Nanobody variants against a Halomicrobium blue (type 1) copper domain protein

Target, the blue (type 1) copper domain protein from Halomicrobium: MLGTGVLGGCLSDSRDRTIAVGPGHRTVFEPEAVTVPSGATITWVLKSDNHNVVPATVPAGSDWEGTPGRPSITYGSGYSYETTFTISGTYDYFCQPHVDAGMTGSVVVE

Starting nanobody, numbered sequentially along the chain: QVQLVESGGGSVQAGGSLRLSCAASGSVTRSMIMAWFRQAPGKGREGVAVIFNNPHYADAVKGRFTISQDNAKNTLYLQMNSLKPEDTAMYYCAAIKPGIVLRDWSNVDEYDYWGQGTQVTVSS

Predicted complex (target, then binder):
């Protein structure tokens, strides 16, 4: 376990983030928006059933596909999906079963 | 079955401002990807701006134009400031339901729904 308190030189920032998917059976990504440096790894952890991560708009050159399979494929509680982002820009995404309920999110890669 | 109707076009001198509106009706969902395109005489239709959660802009308009939407009214806006003669074009509203990754938001072939356009003319 690594402490995240003040370190000598104040040079350490966590570059990785975890996003909860459907916590408390709410149709949300939490946090809804994150900003990370290039090279950061984002992990989505499903906290309820019937969710996925489907990209909507991505920066030019990105090959990010979101969760494996066609956008109709969903996953259940406990599933974890991660990817590392290198191309700077804004990645907008959604959960396909719940997009009309507003289940969307974004990653800003600096 | 989505219908898009643009309004707010007109003539203005260089340096002026206009705000375009695009009213969406029909089978509109809250989570449409929406965009503005423009077409000058004798040229192809080019992307101006797109929005889903966050906006993206063509380089030629960045810092001068702002895309936004009012979900309660199903209306997309384009605020155009510091207008230049090269901004003269027919402006079109476009939309698509999210489903396939939109890697080139400026590609006209990606959009299923189009308005009839509103003319913007910027005189020197």
């Amino acid at each position: 376990m690594l402490g995240t308190g003040v370190l000598g030189g104040c040079l350490s920032d966590s570059r990785d983030r975890t996003i909860a998917v459907g916590p408390g059976h709410r149709t949300v990504f939490e946090p809804e928006a994150v900003t990370v440096p290039s090279g950061a790894t984002i992990t989505w952890v499903l906290k309820s059933d019937n969710h996925n991560v489907v990209p909507a708009t991505v920066p030019a050159g990105s090959d990010w596909e979101g969760t494996p399979g066609r956008p109709s494929i969903t996953y259940g509680s406990g599933y974890s999906y991660e990817t590392t982002f290198t191309i700077s820009g804004t990645y907008d995404y959604f959960c396909q079963p719940h997009v009309d309920a507003g289940m969307t999110g974004s990653v800003v890669v600096e | 079955q989505v219908q898009l109707v643009e309004s707010g076009g007109g003539s203005v001198q260089a340096g002026g401002s206009l705000r375009l509106s695009c009213a969406a009706s029909g089978s509109v969902t809250r989570s449409m990807i929406m965009a503005w395109f423009r077409q000058a005489p004798g040229k192809g239709r080019e992307g101006v701006a797109v929005i889903f959660n966050n906006p993206h802009y063509a380089d030629a308009v960045k810092g001068r134009f702002t895309i936004s939407q009012d979900n309660a009214k199903n209306t997309l806006y384009l605020q155009m400031n510091s207008l230049k003669p090269e901004d003269t074009a027919m402006y079109y509203c476009a939309a698509i339901k999210p489903g396939i990754v939109l890697r080139d938001w400026s590609n006209v072939d990606e959009y299923d729904y189009w308005g009839q356009g509103t003319q913007v003319t910027v005189s020197s």

All structures and outcomes here were computed, and none was confirmed by experiment.

1. Replacing N with D at position 53, H with L at 56 and L with M at 102 was predicted to make binding much weaker. Binder N53 had hydrogen bonded to target D92, T104 and G105, and a new carboxylate might repel D92. The variant had no reliable placement, however, so the starting design remained the running best.

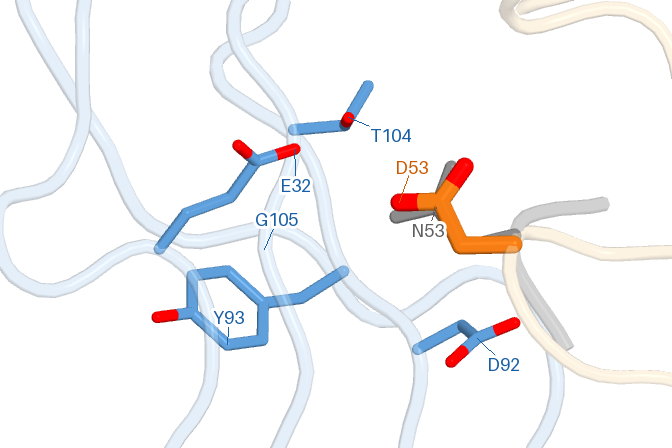
Binder N to D at 53, overlaid on the earlier pose near target D92, T104 and G105, with the old side chain gray, the new orange and the target blue. These views use one predicted model apiece and draw its polar contacts as dashes; the discussion ignores those that don't recur across predictions.

2. The variant with T to L at position 29, N to G at 53 and P to K at 98 was predicted to bind far worse. No credible complex emerged. Glycine removed the side chain facing target T104 and G105, while lysine brought charge where proline had rested against target F94. Either could have contributed.

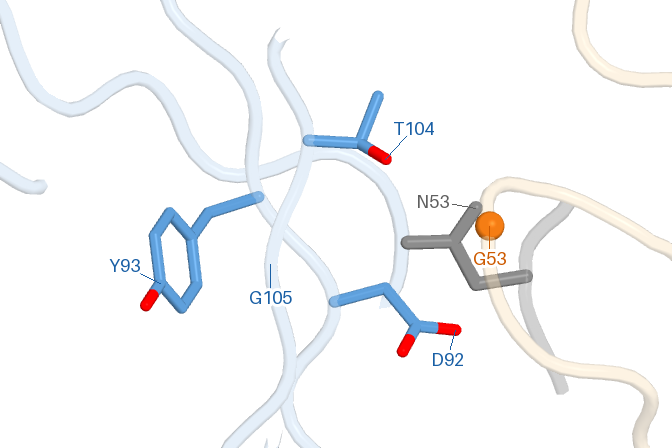
Binder N to G at 53, with target D92, T104 and G105.

3. Together, T to Y at position 29, S to Q at 31 and I to L at 100 were predicted to be neutral and were not kept. Binder Y29 settled against target D100, but Q31 lost serine's hydrogen bond and packing with target V99. L100 stayed peripheral. Gains and losses may have cancelled.

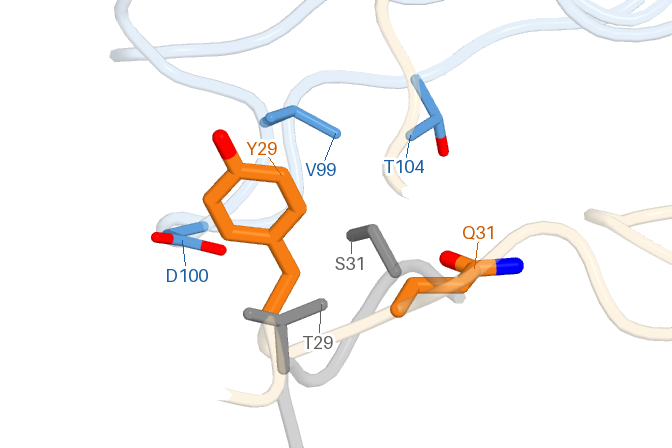
Binder S to Q at 31 and T to Y at 29, with target V99, D100 and T104.

4. With N to R at position 54, L to R at 102 and R to E at 103, predicted affinity fell sharply. The variant could not be placed with confidence. Binder N54 had hydrogen bonded to target D92, L102 had lain against target T57, and R103 against target V58 and D63. Glutamate beside the acidic D63 was one plausible problem.

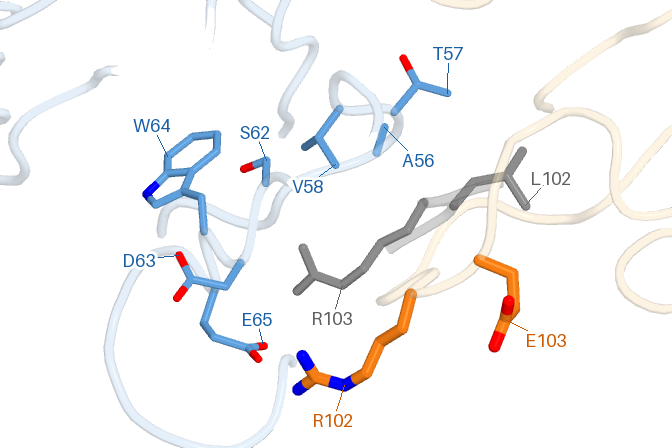
Binder L to R at 102 and R to E at 103, overlaid on the earlier pose near target T57, V58 and D63.

5. Changing S to P at position 31, F to L at 52 and G to D at 99 was expected to hurt badly. No dependable pose remained. Proline could not donate serine's hydrogen bond to target V99, and leucine offered less surface than the ring that had covered target A56, F94 and T104.

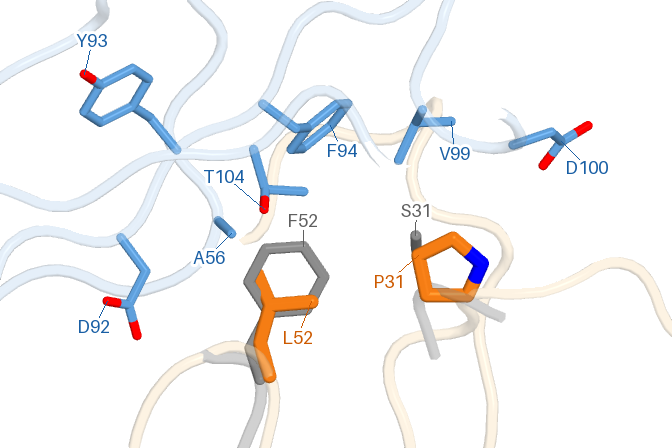
Binder F to L at 52 and S to P at 31, with target A56, F94, V99 and T104.

6. Predicted binding was weaker with T to S at position 29, H to R at 56 and R to G at 103. Binder R56 gained hydrogen bonds to target T57 and T90. G103, though, gave up arginine's packing and its bonds to the backbone of target S62 and W64, which probably outweighed that gain.

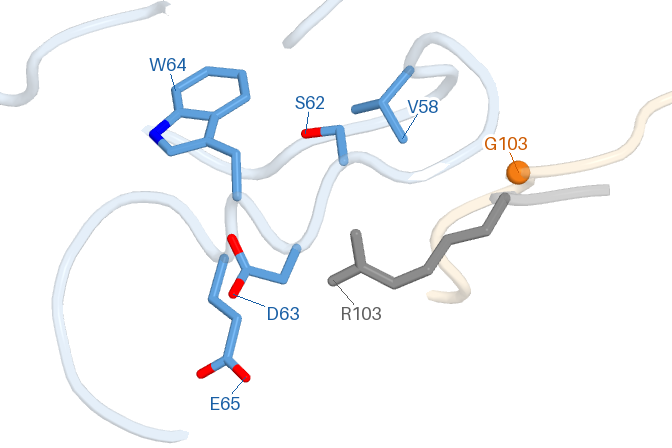
Binder R to G at 103, with target V58, S62, D63 and W64.

7. The combination of F to I at position 52, N to D at 53 and G to N at 99 was predicted to be strongly deleterious. Its placement was uncertain. It removed the aromatic ring beside target F94 and again put an acid near target D92, though neither effect was isolated.

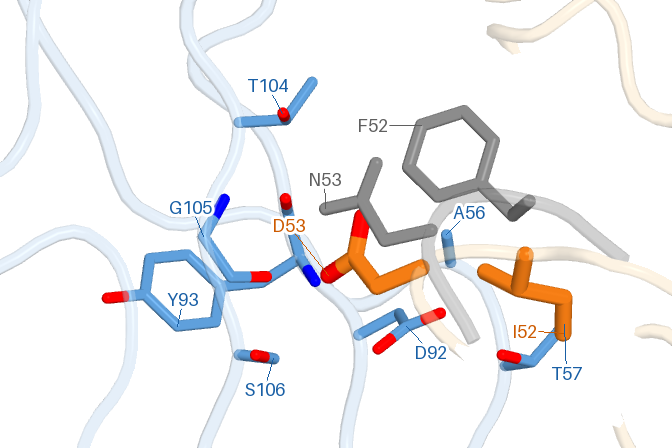
Binder F to I at 52 and N to D at 53, overlaid on the earlier pose near target A56, D92 and T104.

8. A variant carrying N to A at position 53, N to S at 54 and I to K at 96 was predicted to bind better and became the running best. Binder A53 kept the backbone bond to target D92 and packed against D92, T104 and G105. S54 preserved both bonds to D92, while K96 made no lasting contact. Smaller side chains may have let this CDR2 loop sit more snugly against the target's strands.

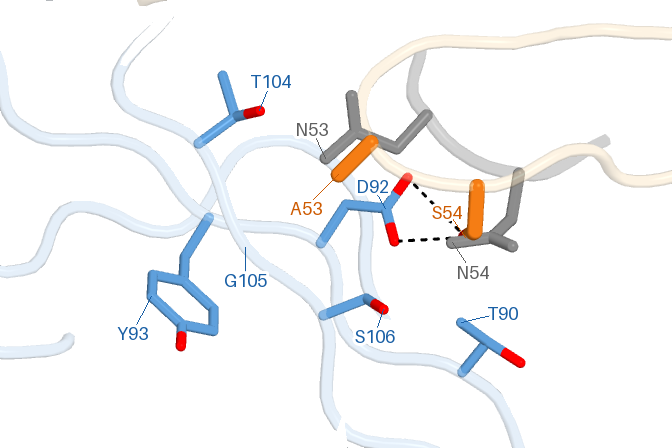
Binder N to A at 53 and N to S at 54, with target D92, T104 and G105.

9. Predicted affinity decreased greatly with R to S at position 30, A to L at 53 and L to R at 102. No convincing pose was found. Serine shortened a side chain that had reached target D100, A101 and G102, and leucine may have crowded the space alanine filled beside target G105.

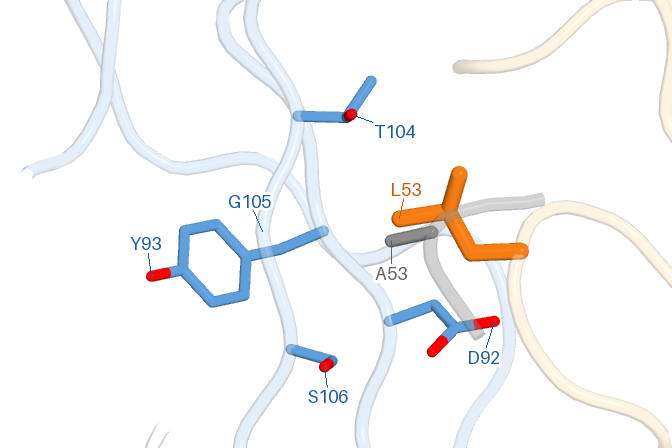
Binder A to L at 53, with target D92, T104 and G105.

10. On its own, R to K at position 103 left predicted binding about the same and was not adopted. Lysine retained the packing on target V58 and the bond to the backbone of target S62, suggesting that either long, basic side chain could serve.

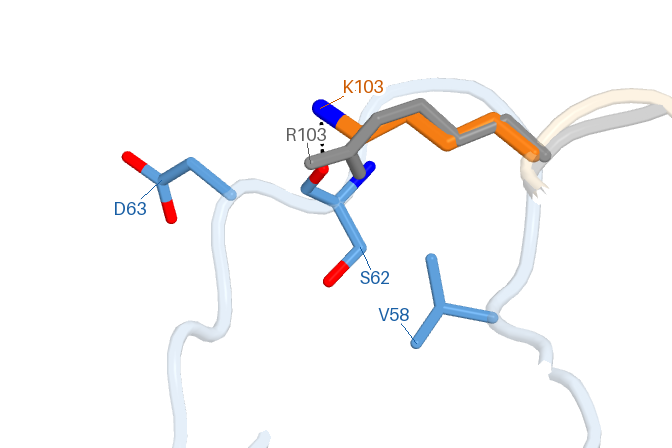
Binder R to K at 103, with target V58, S62 and D63.

11. The single replacement H to Q at position 56 was predicted to be beneficial, giving a new running best. Glutamine lay against target T90, as histidine had. Nearby, binder F52 gained contact with target D92, A53 reached target S106, and S54 traded its side-chain bond to D92 for one to S106. The benefit may have come from the loop resettling.

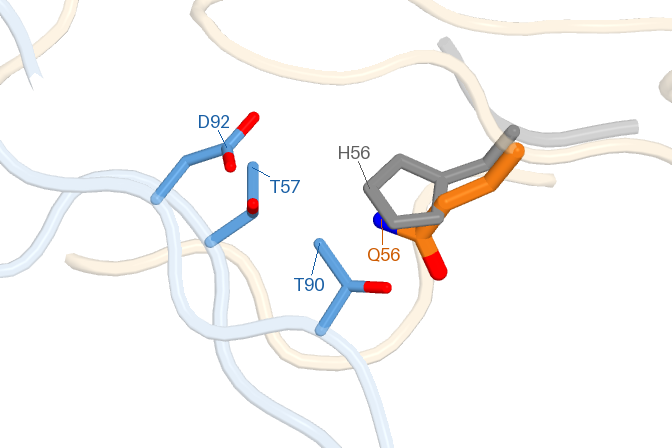
Binder H to Q at 56, with target T57, T90 and D92.

12. Changing only F to W at position 52 was predicted to weaken binding greatly. Tryptophan kept phenylalanine's partners and added target V99 and a bond to the backbone of target Y93, so its own contacts did not explain the result. Binder S31 lost V99 and A53 lost target S106, hinting that the larger ring disturbed its neighbours.

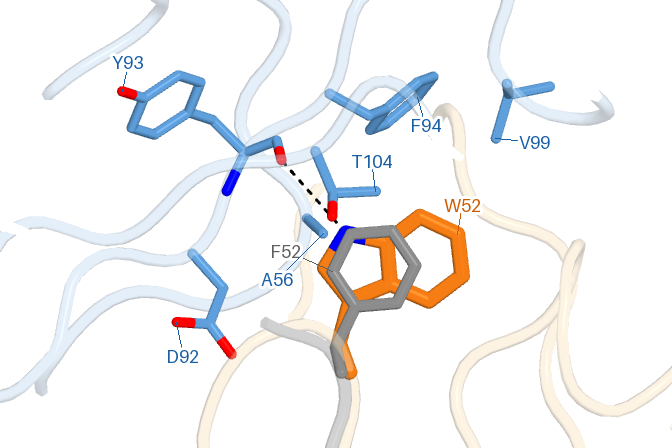
Binder F to W at 52, with target A56, Y93, F94 and V99.

13. The variant with I to H at position 33, F to L at 52 and L to M at 102 was predicted to bind much worse. It had no trustworthy pose. All three original side chains had been near target A56 or T57, so the replacements may have disrupted a shared, largely nonpolar surface.

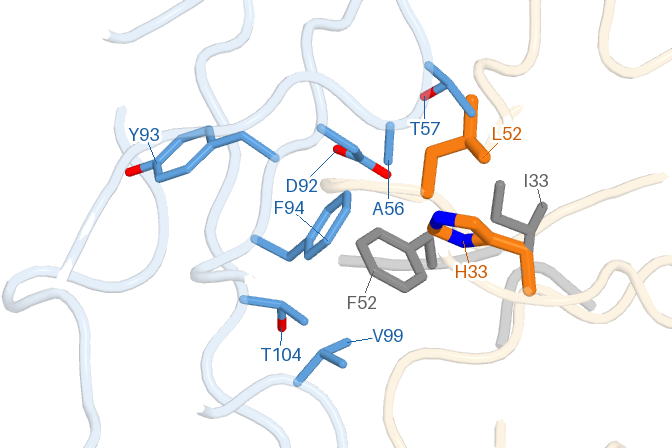
Binder F to L at 52 and I to H at 33, overlaid on the earlier pose near target A56, T57 and F94.

14. Introducing S to W at position 31, P to V at 98 and V to W at 101 was expected to hurt considerably. Binder W31 spread across target V99, D100, G102 and T104, and V98 kept target F94. However, W101 left target T57 and V58 for E65, and binder R30 lost target A101 and G102. The bulky rings may have spoiled the fit.

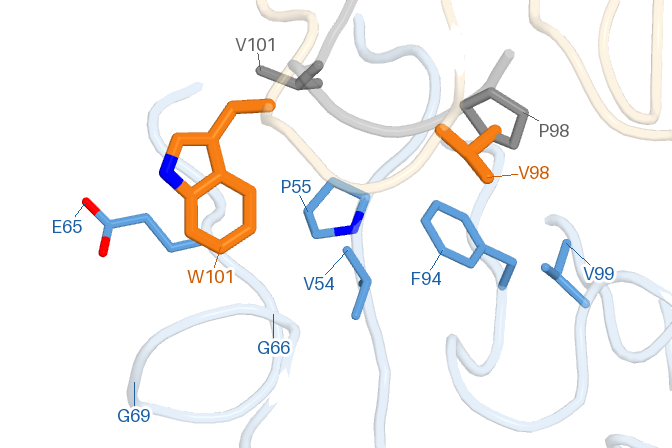
Binder V to W at 101 and P to V at 98, with target P55, E65 and F94.

15. Predicted binding was far weaker after I to L at position 33, F to V at 52 and R to W at 103. The complex could not be modelled reliably. Valine probably covered less of target A56, F94 and T104, and tryptophan was an unlikely substitute for arginine's flexible reach to target S62.

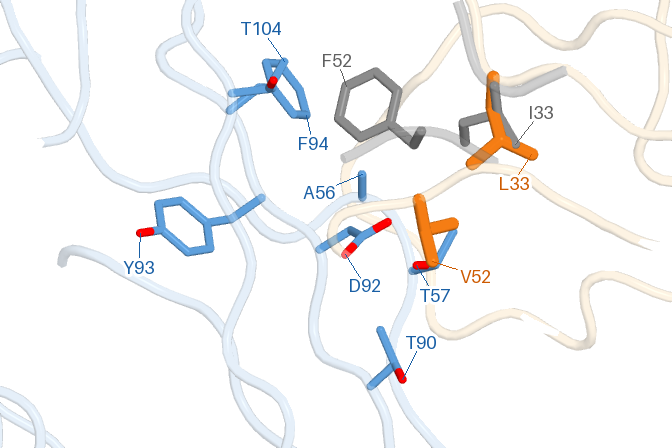
Binder F to V at 52 and I to L at 33, overlaid on the earlier pose near target A56, F94 and T104.

16. The replacement T to I at position 29 was predicted to be neutral, leaving the running best unchanged. Neither side chain held a steady contact with the target. Binder R30 and S31 gained hydrogen bonds to target D100, without evident benefit.

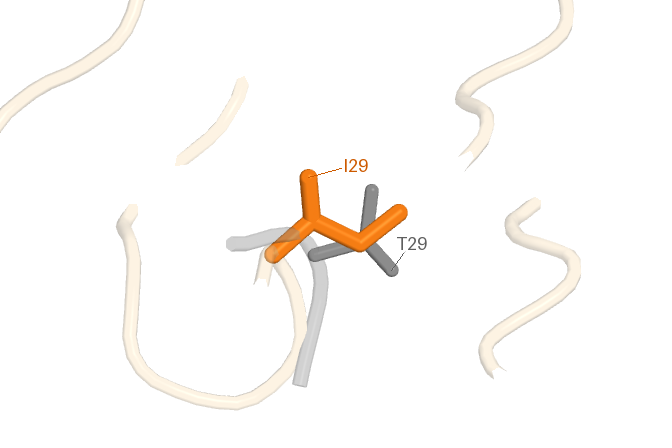
Binder T to I at 29, with no target residue close enough to draw.

17. With M to Y at position 32, P to V at 98 and V to S at 108, predicted affinity increased, and this variant became the running best. Binder V98 packed against target F94 as proline had, while positions 32 and 108 still lacked stable contacts. Binder R30 and S31 engaged target D100, and I33 met target A56. An indirect change in loop shape was plausible, but no single replacement could be credited.

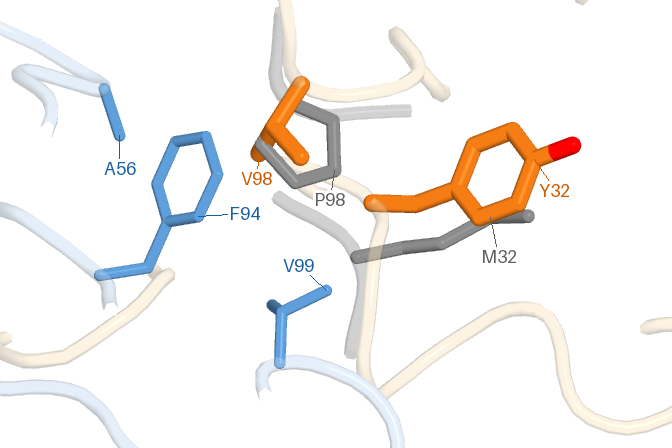
Binder P to V at 98 and M to Y at 32, with target A56, F94 and V99.

18. Changing Q to H at position 56, L to I at 102 and R to G at 103 was predicted to be very deleterious. Histidine reversed an earlier gain, and binder S54 lost its bond to target S106. I102 kept its backbone bonds but lost target T57. G103 bonded to the backbone of target A60, but surrendered arginine's contacts with target V58 and S62.

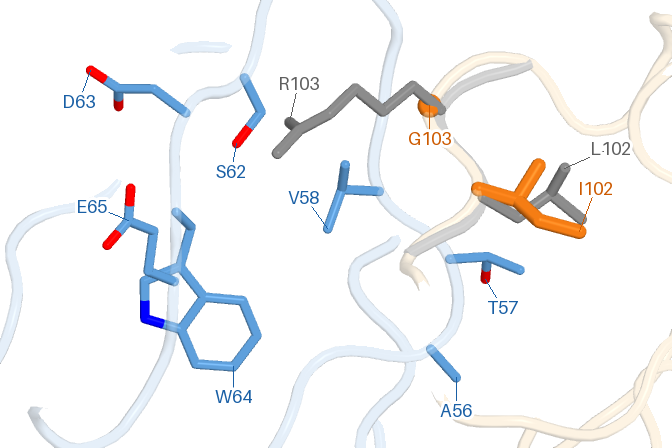
Binder R to G at 103 and L to I at 102, with target T57, V58 and S62.

19. Alone, L to R at position 102 was predicted to bind worse. Arginine retained the backbone bonds to target A56 and V58 and the packing on T57, so its contacts gave no clear explanation. Binder I33 lost target A56 and R30 lost target D100, perhaps reflecting a shift to accommodate the charge.

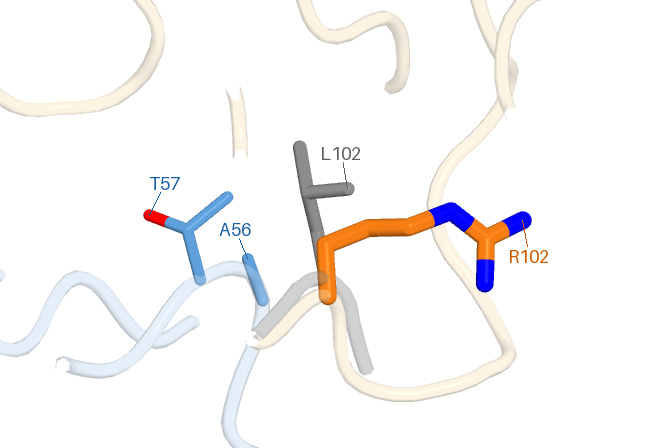
Binder L to R at 102, with target A56 and T57.

The best design overall was variant 17, which carried Y32, A53, S54, Q56, K96, V98 and S108. It had a confidently modelled interface and was predicted to bind far better than the start.

Its sequence: QVQLVESGGGSVQAGGSLRLSCAASGSVTRSYIMAWFRQAPGKGREGVAVIFASPQYADAVKGRFTISQDNAKNTLYLQMNSLKPEDTAMYYCAAKKVGIVLRDWSNSDEYDYWGQGTQVTVSS

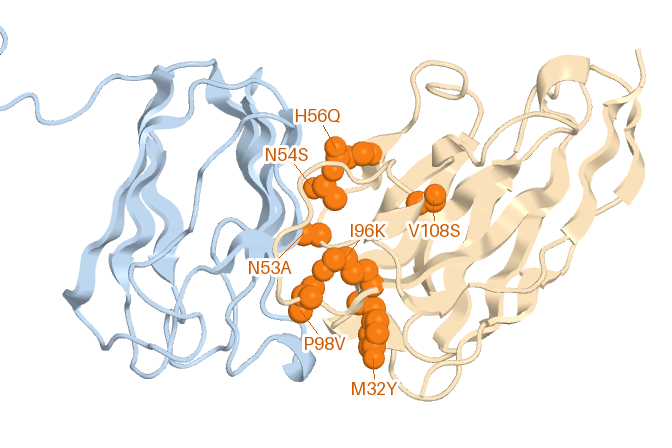
The whole final complex, with the target pale blue, the binder pale orange and side chains differing from the start as orange spheres.

For this target, the predictions favored a compact CDR2 along the strands bearing target T90, D92 and T104 to S106. That meant phenylalanine at binder position 52, small A53 and S54 with backbone bonds to target D92, and glutamine at 56. In CDR3, they favored modest nonpolar side chains: binder V98 against target F94, V101 against target P55 to V58, and L102 against target T57, with its backbone bonded to target A56 and V58. Arginine or lysine at binder 103 reached target S62. In CDR1, binder R30 and S31 met the target's V99 and D100, I33 covered target A56 and T57, and position 29 was tolerant.

The clearest replacements to avoid were tryptophan at binder 52 and arginine at 102, each predicted to hurt on its own. Aliphatic residues at 52, aspartate, glycine or leucine at 53, tryptophan at 31 or 101, and loss of the basic side chain at 103 were also disfavored, though only in combinations. Extra contacts alone did not ensure stronger predicted binding.